# A helical minibinder against a bacterial calpastatin: what the recognition surface asks for

## The site and the starting design

The target was a protein annotated as calpastatin, from Sphingomonadales. The chemical problem was a mixed surface: a strongly basic patch set beside exposed aromatic and aliphatic side chains, with a few polar groups between them. A binder had to answer the positive charge without giving up the greasy contacts next to it.

Target sequence: MARLERFLDAQRRIYPQALAELRAGDKRSHWMWFIFPQIAGLGRSETARFYAIADLAEAREYLAHPVLGPRLEECTGAMLEWAGKRSAPAILGEVDALKFRSSMTLFEAAGGSERFARGIEAFCGNHRDARTLERIGGTPDASALES

The binder was a 94-residue, lysine-rich helical minibinder.

Starting binder sequence: SFEQAEKFANSDFIKNFMKKQLKIVVKILRKAKSKKEQEKLLNIVRKILKKILRKKFKKFEKKENIEVPEIDEQDKITEILMDFEKKLEKKLSQ

Co-folded model of the target and the binder:
């Protein structure tokens, strides 16, 4: 709970704008790190490390959080409205599309709703992020090896 | 590597470039006639500066004979832009 305050602080003023940009299918401002969080160890920058999810336990806490969990579900749902209409790179940019895949892989593994798996299917060719699976202790599936 | 991305960001070349851009962008945004126009101009500025910083980063990589992973490059460029926009907001409030 207290560890997740950094996400609440970051989202306090920007969340409506981030959601609106996702609904418009065109990310314009800087919110990727704290709207679609990733497992620790993927990004090396100070900001990436600050917003990194430490482990699977923290990912589960994030999903269970009464504000952050529903927001992650809502943002993922906003992306899914574009399934078959716009690609993740077109919406987010090439690098942020990879961050999206990493985030969806993490929260699927954390026991999240079917939305995260649907996001991987719709935007990531059904390929989980092997780097994320490795860091949370999972064995990469066959589809991750193709990427 | 991350260390090489930090060397880029901390160079006098990038620091001086960003200082010049701040002065220019403050003048442009102060001439905006509405908040909606100011926001539109800011979005254009974000896109232009991101493209320029990527080009400068690529030149830095060639000059130093290094390769930096794309995620580290983008993260550092994003941090430079976030710092720029924070300074921009402060200047516009003066």
């Amino acid at each position: 709970m207290a560890r997740l305050e950094r996400f609440l602080d970051a989202q306090r003023r920007i969340y409506p704008q981030a959601l609106a940009e996702l609904r418009a299918g065109d990310k314009r401002s800087h919110w990727m790190w704290f709207i679609f969080p990733q497992i620790a160890g993927l990004g090396r920058s100070e900001t990436a490390r600050f917003y990194a999810i430490a482990d699977l336990a923290e990912a589960r806490e994030y999903l269970a959080h009464p504000v952050l969990g529903p927001r992650l579900e809502e943002c993922t749902g906003a992306m899914l409205e574009w399934a078959g209409k716009r690609s993740a790179p077109a919406i987010l940019g090439e690098v942020d599309a990879l961050k999206f895949r990493s985030s969806m892989t993490l929260f699927e593994a954390a026991g999240g709703s079917e939305r995260f798996a649907r996001g991987i299917e719709a935007f990531c060719g059904n390929h989980r992020d092997a780097r994320t699976l490795e860091r949370i202790g999972g064995t990469p599936d066959a589809s991750a090896l193709e990427s | 590597s991350f260390e090489q991305a930090e060397k880029f960001a901390n160079s006098d070349f990038i620091k001086n470039f960003m200082k010049k851009q701040l002065k220019i962008v403050v003048k442009i945004l102060r001439k905006a006639k509405s908040k909606k126009e100011q926001e539109k101009l800011l979005n254009i500025v974000r896109k232009i500066l991101k493209k320029i910083l990527r080009k400068k980063f690529k030149k830095f990589e060639k000059k130093e004979n290094i390769e930096v992973p794309e995620i580290d490059e983008q993260d550092k460029i994003t941090e430079i832009l976030m710092d720029f926009e924070k300074k921009l907001e402060k200047k516009l409030s003066q």

The structures and the outcomes below are computed; they are plausible, but nobody has measured them, and whether any of these designs really binds is unknown.

On the target, the basic character came from Arg13, Arg28, Arg44, Lys99 and Arg131, with His30 nearby. Trp33, Leu42, Val95 and Leu98 offered nonpolar surface, while Ser45, Thr47 and Asp96 offered hydrogen-bonding partners. The binder met most of this with helix 4, from Glu70 to Glu85. Helix 3 added Asn43 and Arg46 near the target's Arg28 and Ser29, and Phe2 in helix 1 lay against Arg44 and Ser45. Each design below is compared with the parent, meaning the best design up to that point.

## Helix 3 and the Thr47 contact

The first design combined asparagine 43 to threonine with glutamate 79 to tyrosine. In the parent, the binder's Asn43 lay against the target's Arg28. Glu79, in helix 4, hydrogen-bonded to Ser45 and Thr47, including the backbone of Thr47, and also rested against Thr47.

Incorporating both substitutions was predicted to reduce affinity greatly, so the starting design remained the parent. Neither new side chain was placed reliably enough for its contacts to be read. Tyrosine lacks the negative charge of glutamate and is much bulkier, which may have cost the Thr47 contact, but the pair was never separated and the blame cannot be assigned.

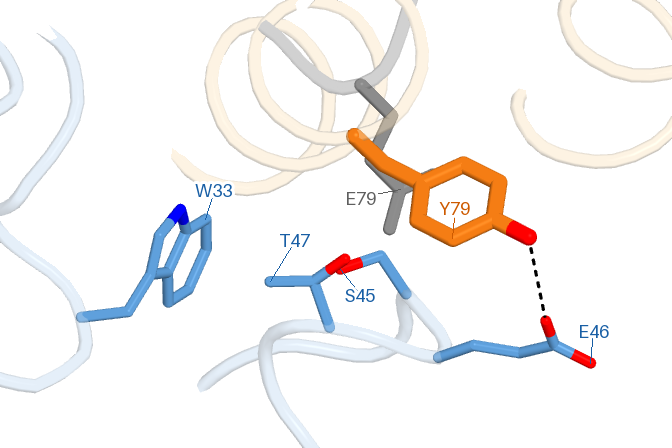
Close-up of glutamate 79 to tyrosine in the binder, with the old side chain in gray, the new one in orange and the target's Trp33, Ser45, Glu46 and Thr47 in blue. These views use one predicted model apiece and draw its polar contacts as dashes; some don't hold up in repeat predictions, and the text doesn't count them.

## The middle of helix 4: Val95, Asp96, Lys99 and Trp33

The next design carried glutamine 74 to histidine. Gln74 sat against the target's Val95 and hydrogen-bonded to Asp96.

When histidine 74 was introduced, the modelled complex with the target was tighter, and this design became the parent. Histidine kept both contacts, to Val95 and to Asp96. Its aromatic ring, which can also carry some positive charge, may simply suit a place between a nonpolar side chain and an acidic one.

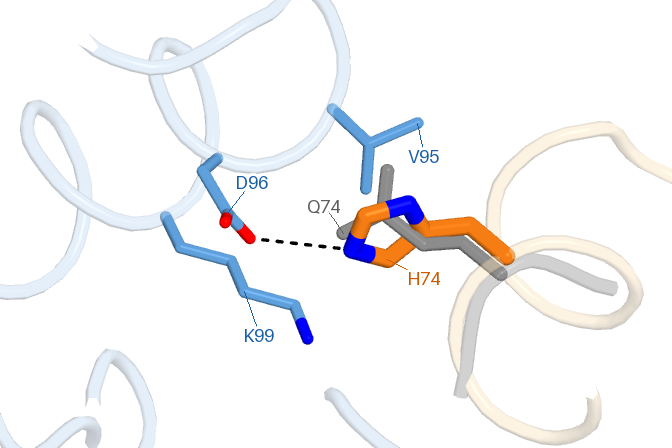
Close-up of glutamine 74 to histidine in the binder, with the target's Val95, Asp96 and Lys99.

Aspartate 75 to asparagine was then tried together with glutamate 85 to aspartate. Asp75 lay against the target's Trp33 and formed a salt bridge with Lys99. Glu85, further along the same helix, hydrogen-bonded to His30.

With both substitutions, the binder was predicted to bind the target much less tightly, and the parent stayed in place. Asn75 still touched Trp33 but had only a hydrogen bond to Lys99, and Asp85 was left at the margin of His30. The likely cost was the lost charge pairing at 75, the shorter reach at 85, or both; this design could not say which.

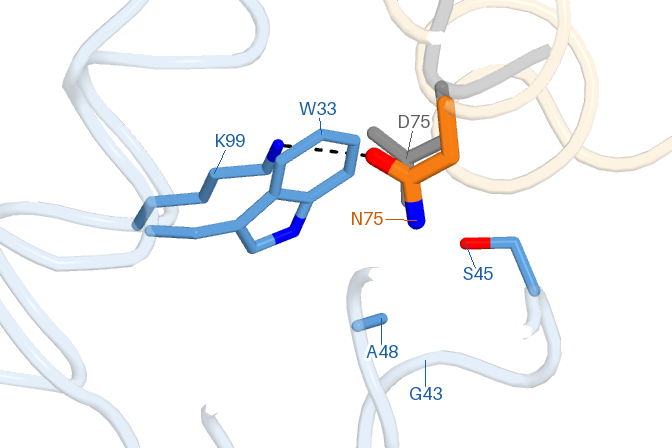
Close-up of aspartate 75 to asparagine in the binder, with the target's Trp33, Gly43, Ser45, Ala48 and Lys99.

The design after that carried threonine 78 to valine. Thr78 nestled against the target's His30 and Trp33.

Should the binder carry valine 78, its affinity for the target was expected to hold steady, and the parent was kept. Valine touched the same two residues. The two side chains are nearly the same size, and threonine's hydroxyl made no recorded hydrogen bond to the target, so little seems to have been at stake.

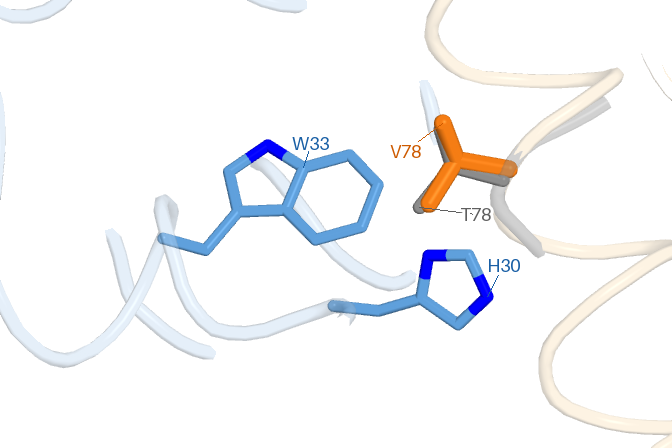
Close-up of threonine 78 to valine in the binder, with the target's His30 and Trp33.

## The His30 end, and positions away from the target

Glutamate 85 to leucine tested position 85 alone. In the parent, Glu85 hydrogen-bonded to the target's His30.

If leucine 85 was introduced into the binder, binding to the target was predicted to weaken, and the parent did not change. Leucine scarcely reached His30 and cannot replace the hydrogen bond. In the same model, the binder's Asn43 lost its contact with the target's Arg28, and the binder's Lys47 came close to that arginine, an unfavorable meeting of like charges.

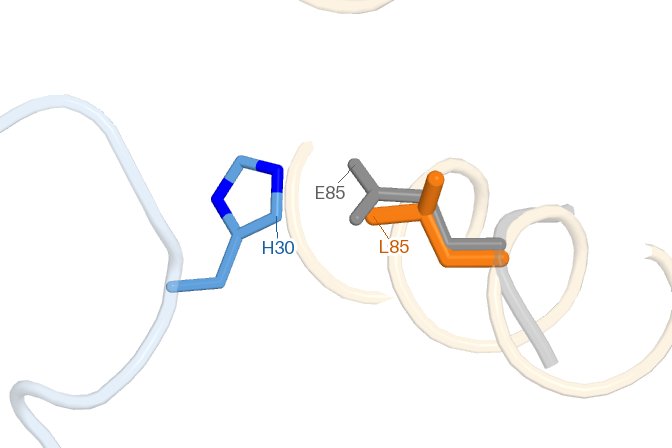
Close-up of glutamate 85 to leucine in the binder, with the target's His30.

The following design combined alanine 5 to proline, in helix 1, with arginine 30 to lysine, in helix 2. Neither original residue had a steady contact with the target.

Incorporating this pair was predicted to boost affinity, and the design became the new parent, carrying Pro5 and Lys30 along with His74. The new residues did not touch the target either. Elsewhere, the binder's Asp75 gained contact with Ser45, including a hydrogen bond, while Glu79 no longer lay against Trp33. These shifts do not clearly explain the gain, and the two substitutions cannot be credited separately.

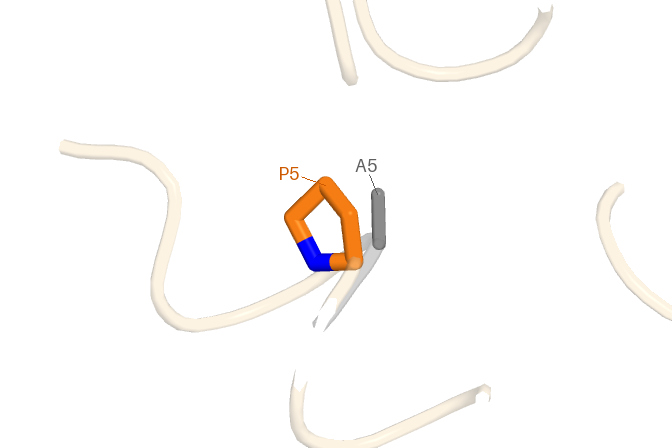
Close-up of alanine 5 to proline in the binder, where no target residue is close enough to be drawn.

## Asp75 and the aromatic neighbors

Aspartate 75 to phenylalanine came next. In the new parent, Asp75 sat against the target's Trp33 and Ser45, hydrogen-bonded to Ser45 and kept its salt bridge with Lys99.

When phenylalanine 75 was introduced, the modelled complex with the target was far weaker, so the parent stood. The position of the new side chain was too uncertain to interpret. Phenylalanine can neither pair with a lysine's charge nor hydrogen-bond through its side chain, and losing those abilities is the probable cause.

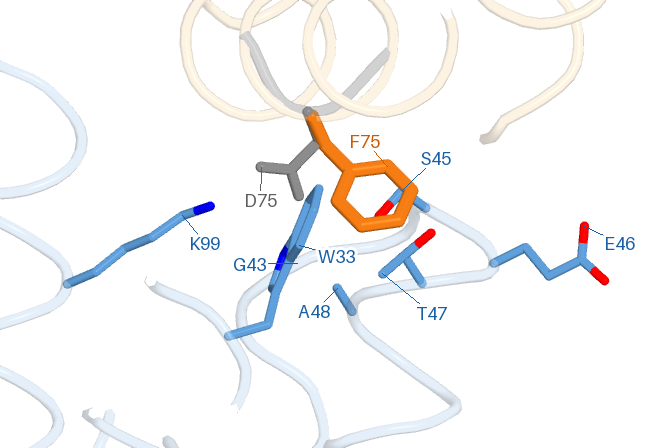
Close-up of aspartate 75 to phenylalanine in the binder, with the variant laid onto the earlier design's pose and the target's Trp33, Gly43, Ser45, Glu46, Thr47, Ala48 and Lys99 drawn.

Another design paired phenylalanine 2 to tyrosine with methionine 82 to leucine. Phe2 lay against the target's Arg44 and Ser45; Met82 lay against His30 and Trp33.

With the two together, the binder was predicted to bind the target much less tightly, and the parent was retained. Tyr2 and Leu82 touched the same target residues as their predecessors, so the contacts do not explain the size of the loss. Nor does the design show which substitution was responsible.

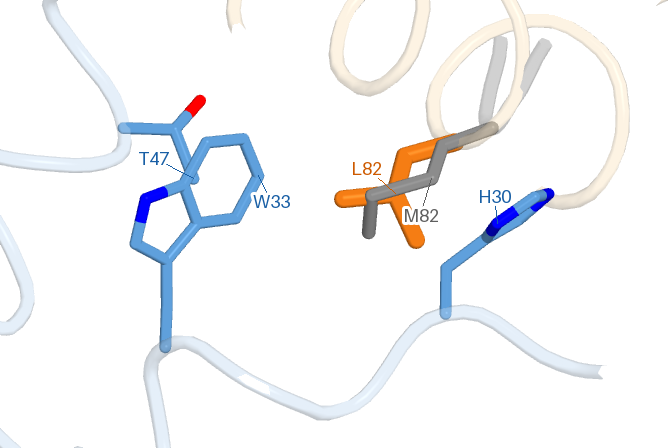
Close-up of methionine 82 to leucine in the binder, with the target's His30, Trp33 and Thr47.

## Glu79, and helix 3 beside Arg28

Glutamate 79 to aspartate kept the charge but shortened the side chain. Glu79 hydrogen-bonded to the target's Thr47 and its backbone, and rested against the same residue.

Should the binder carry aspartate 79, its affinity for the target was predicted to fall, and the parent remained. Aspartate held one hydrogen bond to Thr47 but lost the one to its backbone and the close packing. Asp75 also lost its contact with Ser45. The shorter side chain probably could not satisfy Thr47 as fully.

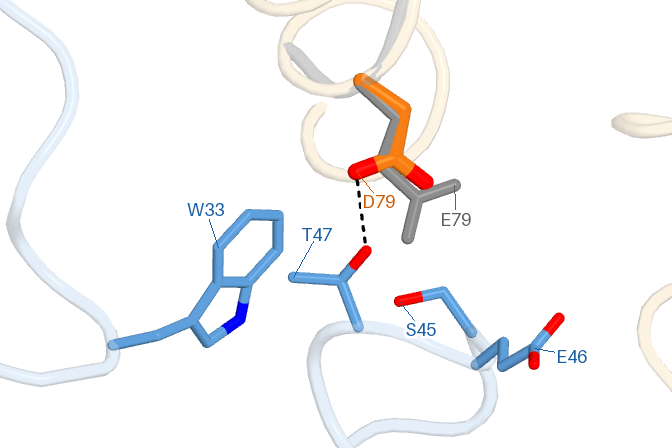
Close-up of glutamate 79 to aspartate in the binder, with the target's Trp33, Ser45, Glu46 and Thr47.

Arginine 46 to tyrosine, in helix 3, was combined with glutamate 70 to phenylalanine, in helix 4. Arg46 touched the target's Ser29, and Glu70 touched Val95.

If both were introduced into the binder, binding to the target was predicted to weaken sharply, leaving the parent unchanged. Tyr46 turned up against His30 instead of Ser29, while Phe70 still met Val95. Among the neighbors, Ile71 lost contact with Lys99 and Asp75 with Ser45, though Glu79 regained Trp33. Two bulky aromatics may have disturbed the surrounding fit, but their effects were not separated.

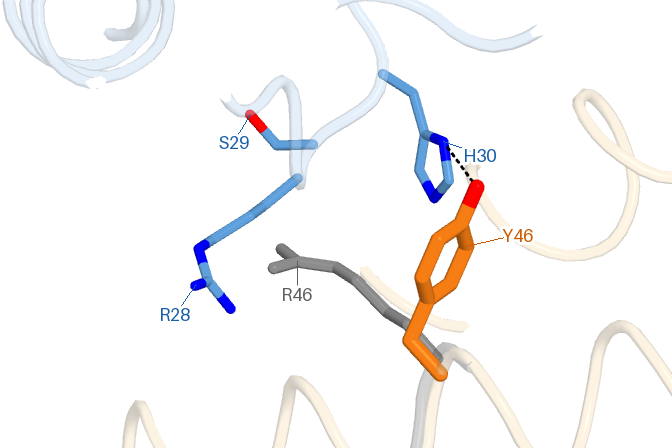
Close-up of arginine 46 to tyrosine in the binder, with the target's Arg28, Ser29 and His30.

Asparagine 43 to aspartate placed a negative charge where Asn43 had rested against the target's Arg28.

Incorporating aspartate 43 was not predicted to alter affinity, and the parent was kept. Asp43 formed the salt bridge with Arg28 that its charge would suggest, but Asp75 lost its contact with Ser45. One change may have offset the other, or the new salt bridge may have been worth little at this edge.

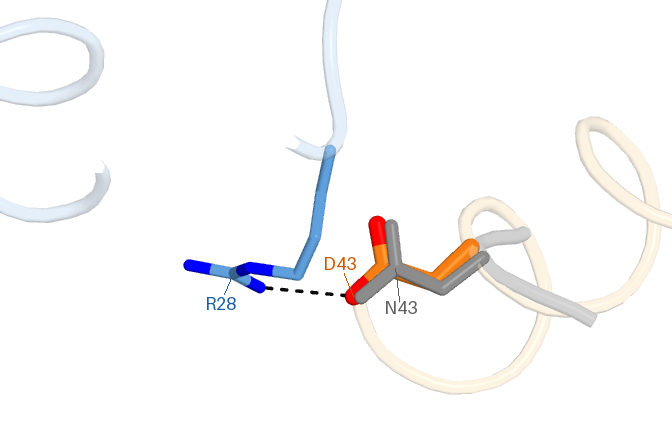
Close-up of asparagine 43 to aspartate in the binder, with the target's Arg28.

Arginine 46 to alanine and glutamate 85 to alanine were then tried together. Arg46 touched the target's Ser29, and Glu85 hydrogen-bonded to His30.

When both alanines were introduced, the modelled complex with the target was far weaker, and the parent stayed. Neither alanine was placed with confidence. Alanine cannot supply the hydrogen bond lost at 85, which fits the weakening seen with leucine there; what the change at 46 contributed is unknown.

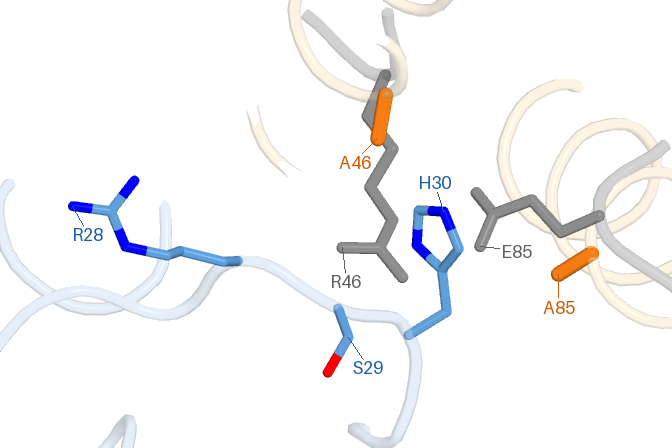
Close-up of arginine 46 to alanine and glutamate 85 to alanine in the binder, with the target's Arg28, Ser29 and His30.

## The Leu42 to Lys99 patch and its surroundings

Isoleucine 71 to phenylalanine enlarged a nonpolar side chain that lay against the target's Val95 and Lys99.

With phenylalanine 71, the binder was predicted to bind the target just as tightly, and the parent was kept. Phenylalanine held the old contacts and added Leu42, Gly43 and Leu98. Asp72 and Asp75 gained hydrogen bonds to the Arg44 backbone and to Trp33, but the binder's Glu89 lost its salt bridge with Arg13. That loss may have canceled the gains.

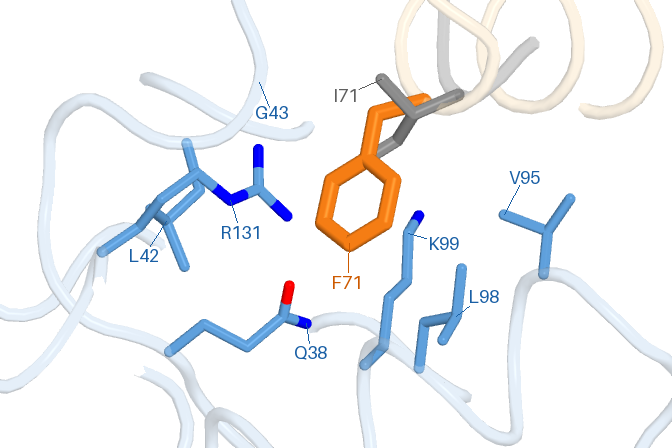
Close-up of isoleucine 71 to phenylalanine in the binder, with the target's Gln38, Leu42, Gly43, Val95, Leu98, Lys99 and Arg131.

Glutamate 79 to histidine returned to the Thr47 contact, where Glu79 made hydrogen bonds to the side chain and backbone and packed closely.

Should the binder carry histidine 79, its affinity for the target was predicted to fall a long way, and the parent was unchanged. Only one hydrogen bond to Thr47 survived. Histidine also lacks glutamate's negative charge, which probably matters on so basic a surface.

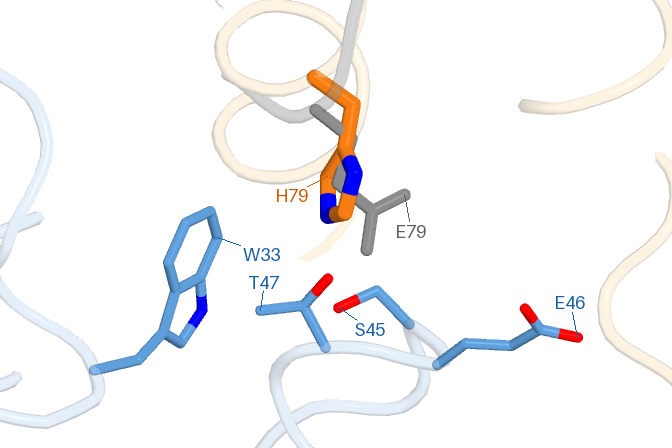
Close-up of glutamate 79 to histidine in the binder, with the target's Trp33, Ser45, Glu46 and Thr47.

Methionine 82 to lysine put a charged group where Met82 had lain against the target's His30 and Trp33.

If lysine 82 was introduced into the binder, binding to the target was predicted to weaken sharply, and the parent held. Lysine still touched both residues, so the contacts alone do not show the damage. A likely cause is the placing of a positive charge in a largely nonpolar contact, on a target already rich in positive charge.

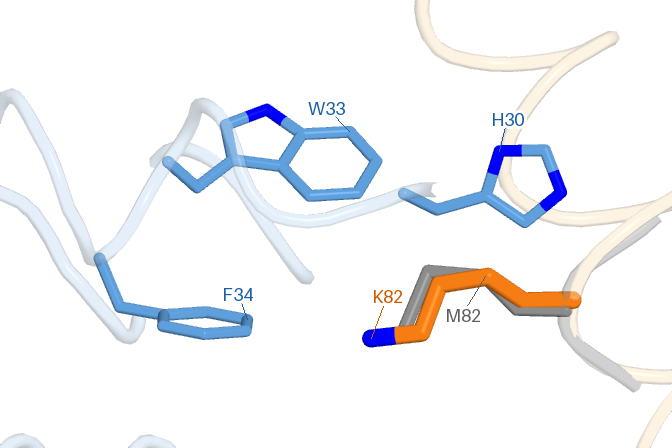
Close-up of methionine 82 to lysine in the binder, with the target's His30, Trp33 and Phe34.

Isoleucine 71 to tryptophan was a larger step at the position that met Val95 and Lys99.

Incorporating tryptophan 71 was predicted to boost affinity, and this design became the parent. Trp71 covered the target's Leu42, Gly43, Leu98 and Lys99, giving up Val95, while Asp75 lost its contact with Ser45. The broad aromatic surface probably suits this patch of aliphatic side chains beside a lysine, though the contacts do not fully explain why phenylalanine gave no similar gain.

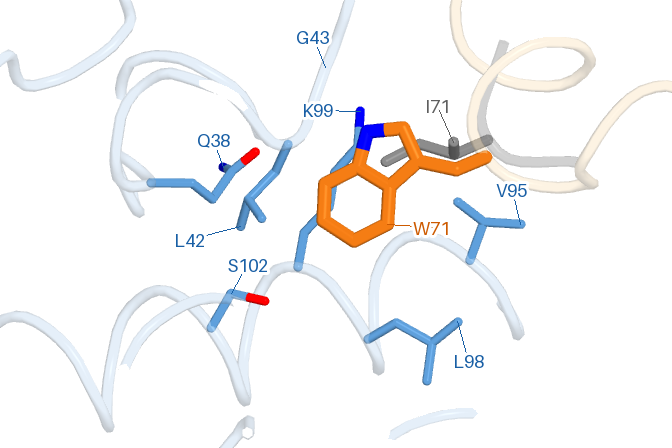
Close-up of isoleucine 71 to tryptophan in the binder, with the target's Gln38, Leu42, Gly43, Val95, Leu98, Lys99 and Ser102.

## The Val95 edge and the N-terminus

Glutamate 70 to isoleucine replaced a charged residue that touched the target's Val95.

When isoleucine 70 was introduced, the modelled complex with the target was no different, and the parent stayed. Isoleucine kept the Val95 contact, and Asp75 regained Ser45. A nonpolar match to valine may have roughly balanced the loss of a negative charge near a basic surface.

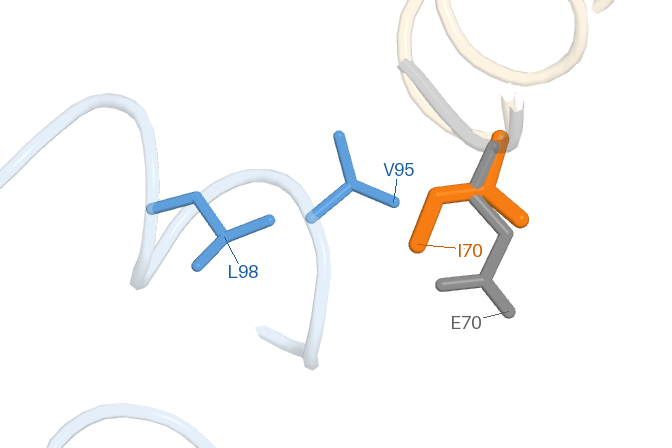
Close-up of glutamate 70 to isoleucine in the binder, with the target's Val95 and Leu98.

Serine 1 to aspartate altered the binder's first residue, which came only marginally near the target's Arg44.

With aspartate 1, the binder was predicted to bind the target just as tightly, so the parent was not replaced. Aspartate came no closer to Arg44 in any meaningful way, and a charge with so little contact probably adds little.

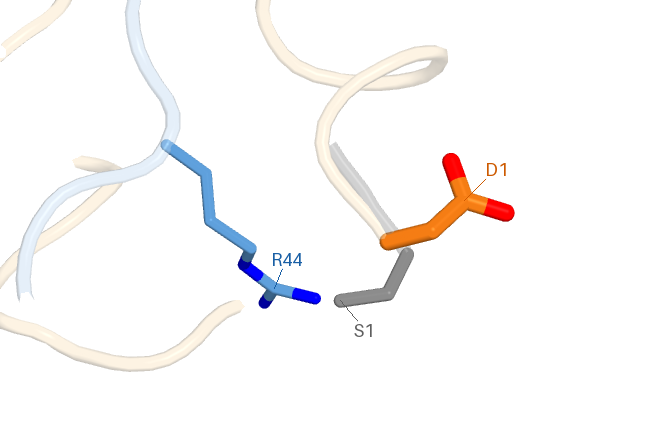
Close-up of serine 1 to aspartate in the binder, with the target's Arg44.

## The final design

The best design overall was therefore the one that introduced tryptophan 71, which also carried proline 5, lysine 30 and histidine 74. It was predicted to bind far better than the starting design.

Final binder sequence: SFEQPEKFANSDFIKNFMKKQLKIVVKILKKAKSKKEQEKLLNIVRKILKKILRKKFKKFEKKENIEVPEWDEHDKITEILMDFEKKLEKKLSQ

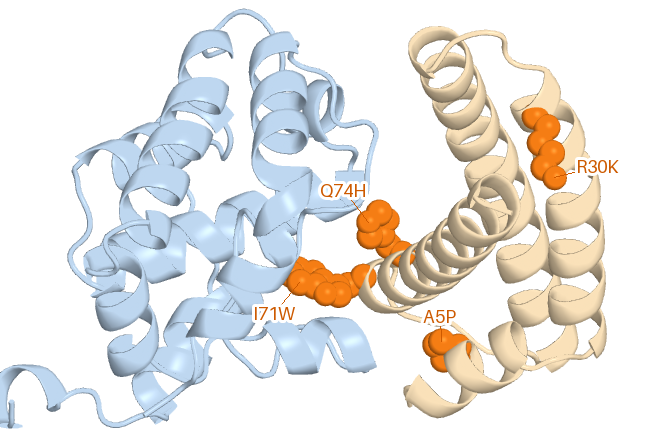
The whole final complex, with the target in pale blue, the binder in pale orange and the side chains that differ from the start shown as orange spheres.

## What this target wants from a binder

The predictions favor a helix 4 that alternates acidic and nonpolar side chains. Position 75 should stay aspartate, facing Lys99 and Trp33: phenylalanine alone was very costly there, and asparagine failed in company with another change. Position 79 calls for glutamate, with both its charge and its length, to hold Thr47. Aspartate was worse and histidine much worse. At 85, glutamate's hydrogen bond to His30 is worth keeping, since leucine alone weakened the prediction.

Position 71 rewards a broad aromatic: tryptophan helped, while phenylalanine merely matched isoleucine. Histidine suits 74, between Val95 and Asp96. Position 82 should remain methionine; lysine was clearly unfavorable, while the case against leucine is clouded by the change at Phe2. Position 78 accepts threonine or valine, 70 accepts glutamate or isoleucine, and 43 accepts asparagine or aspartate. Arg46 is best left alone, although both changes there came with others.

Two cautions remain. The Asp75 contact with Ser45 came and went without tracking the outcome, so it is a poor guide by itself. And the gain from proline 5 with lysine 30 arose away from the interface, a reminder that positions out of the target's reach can still matter to the prediction.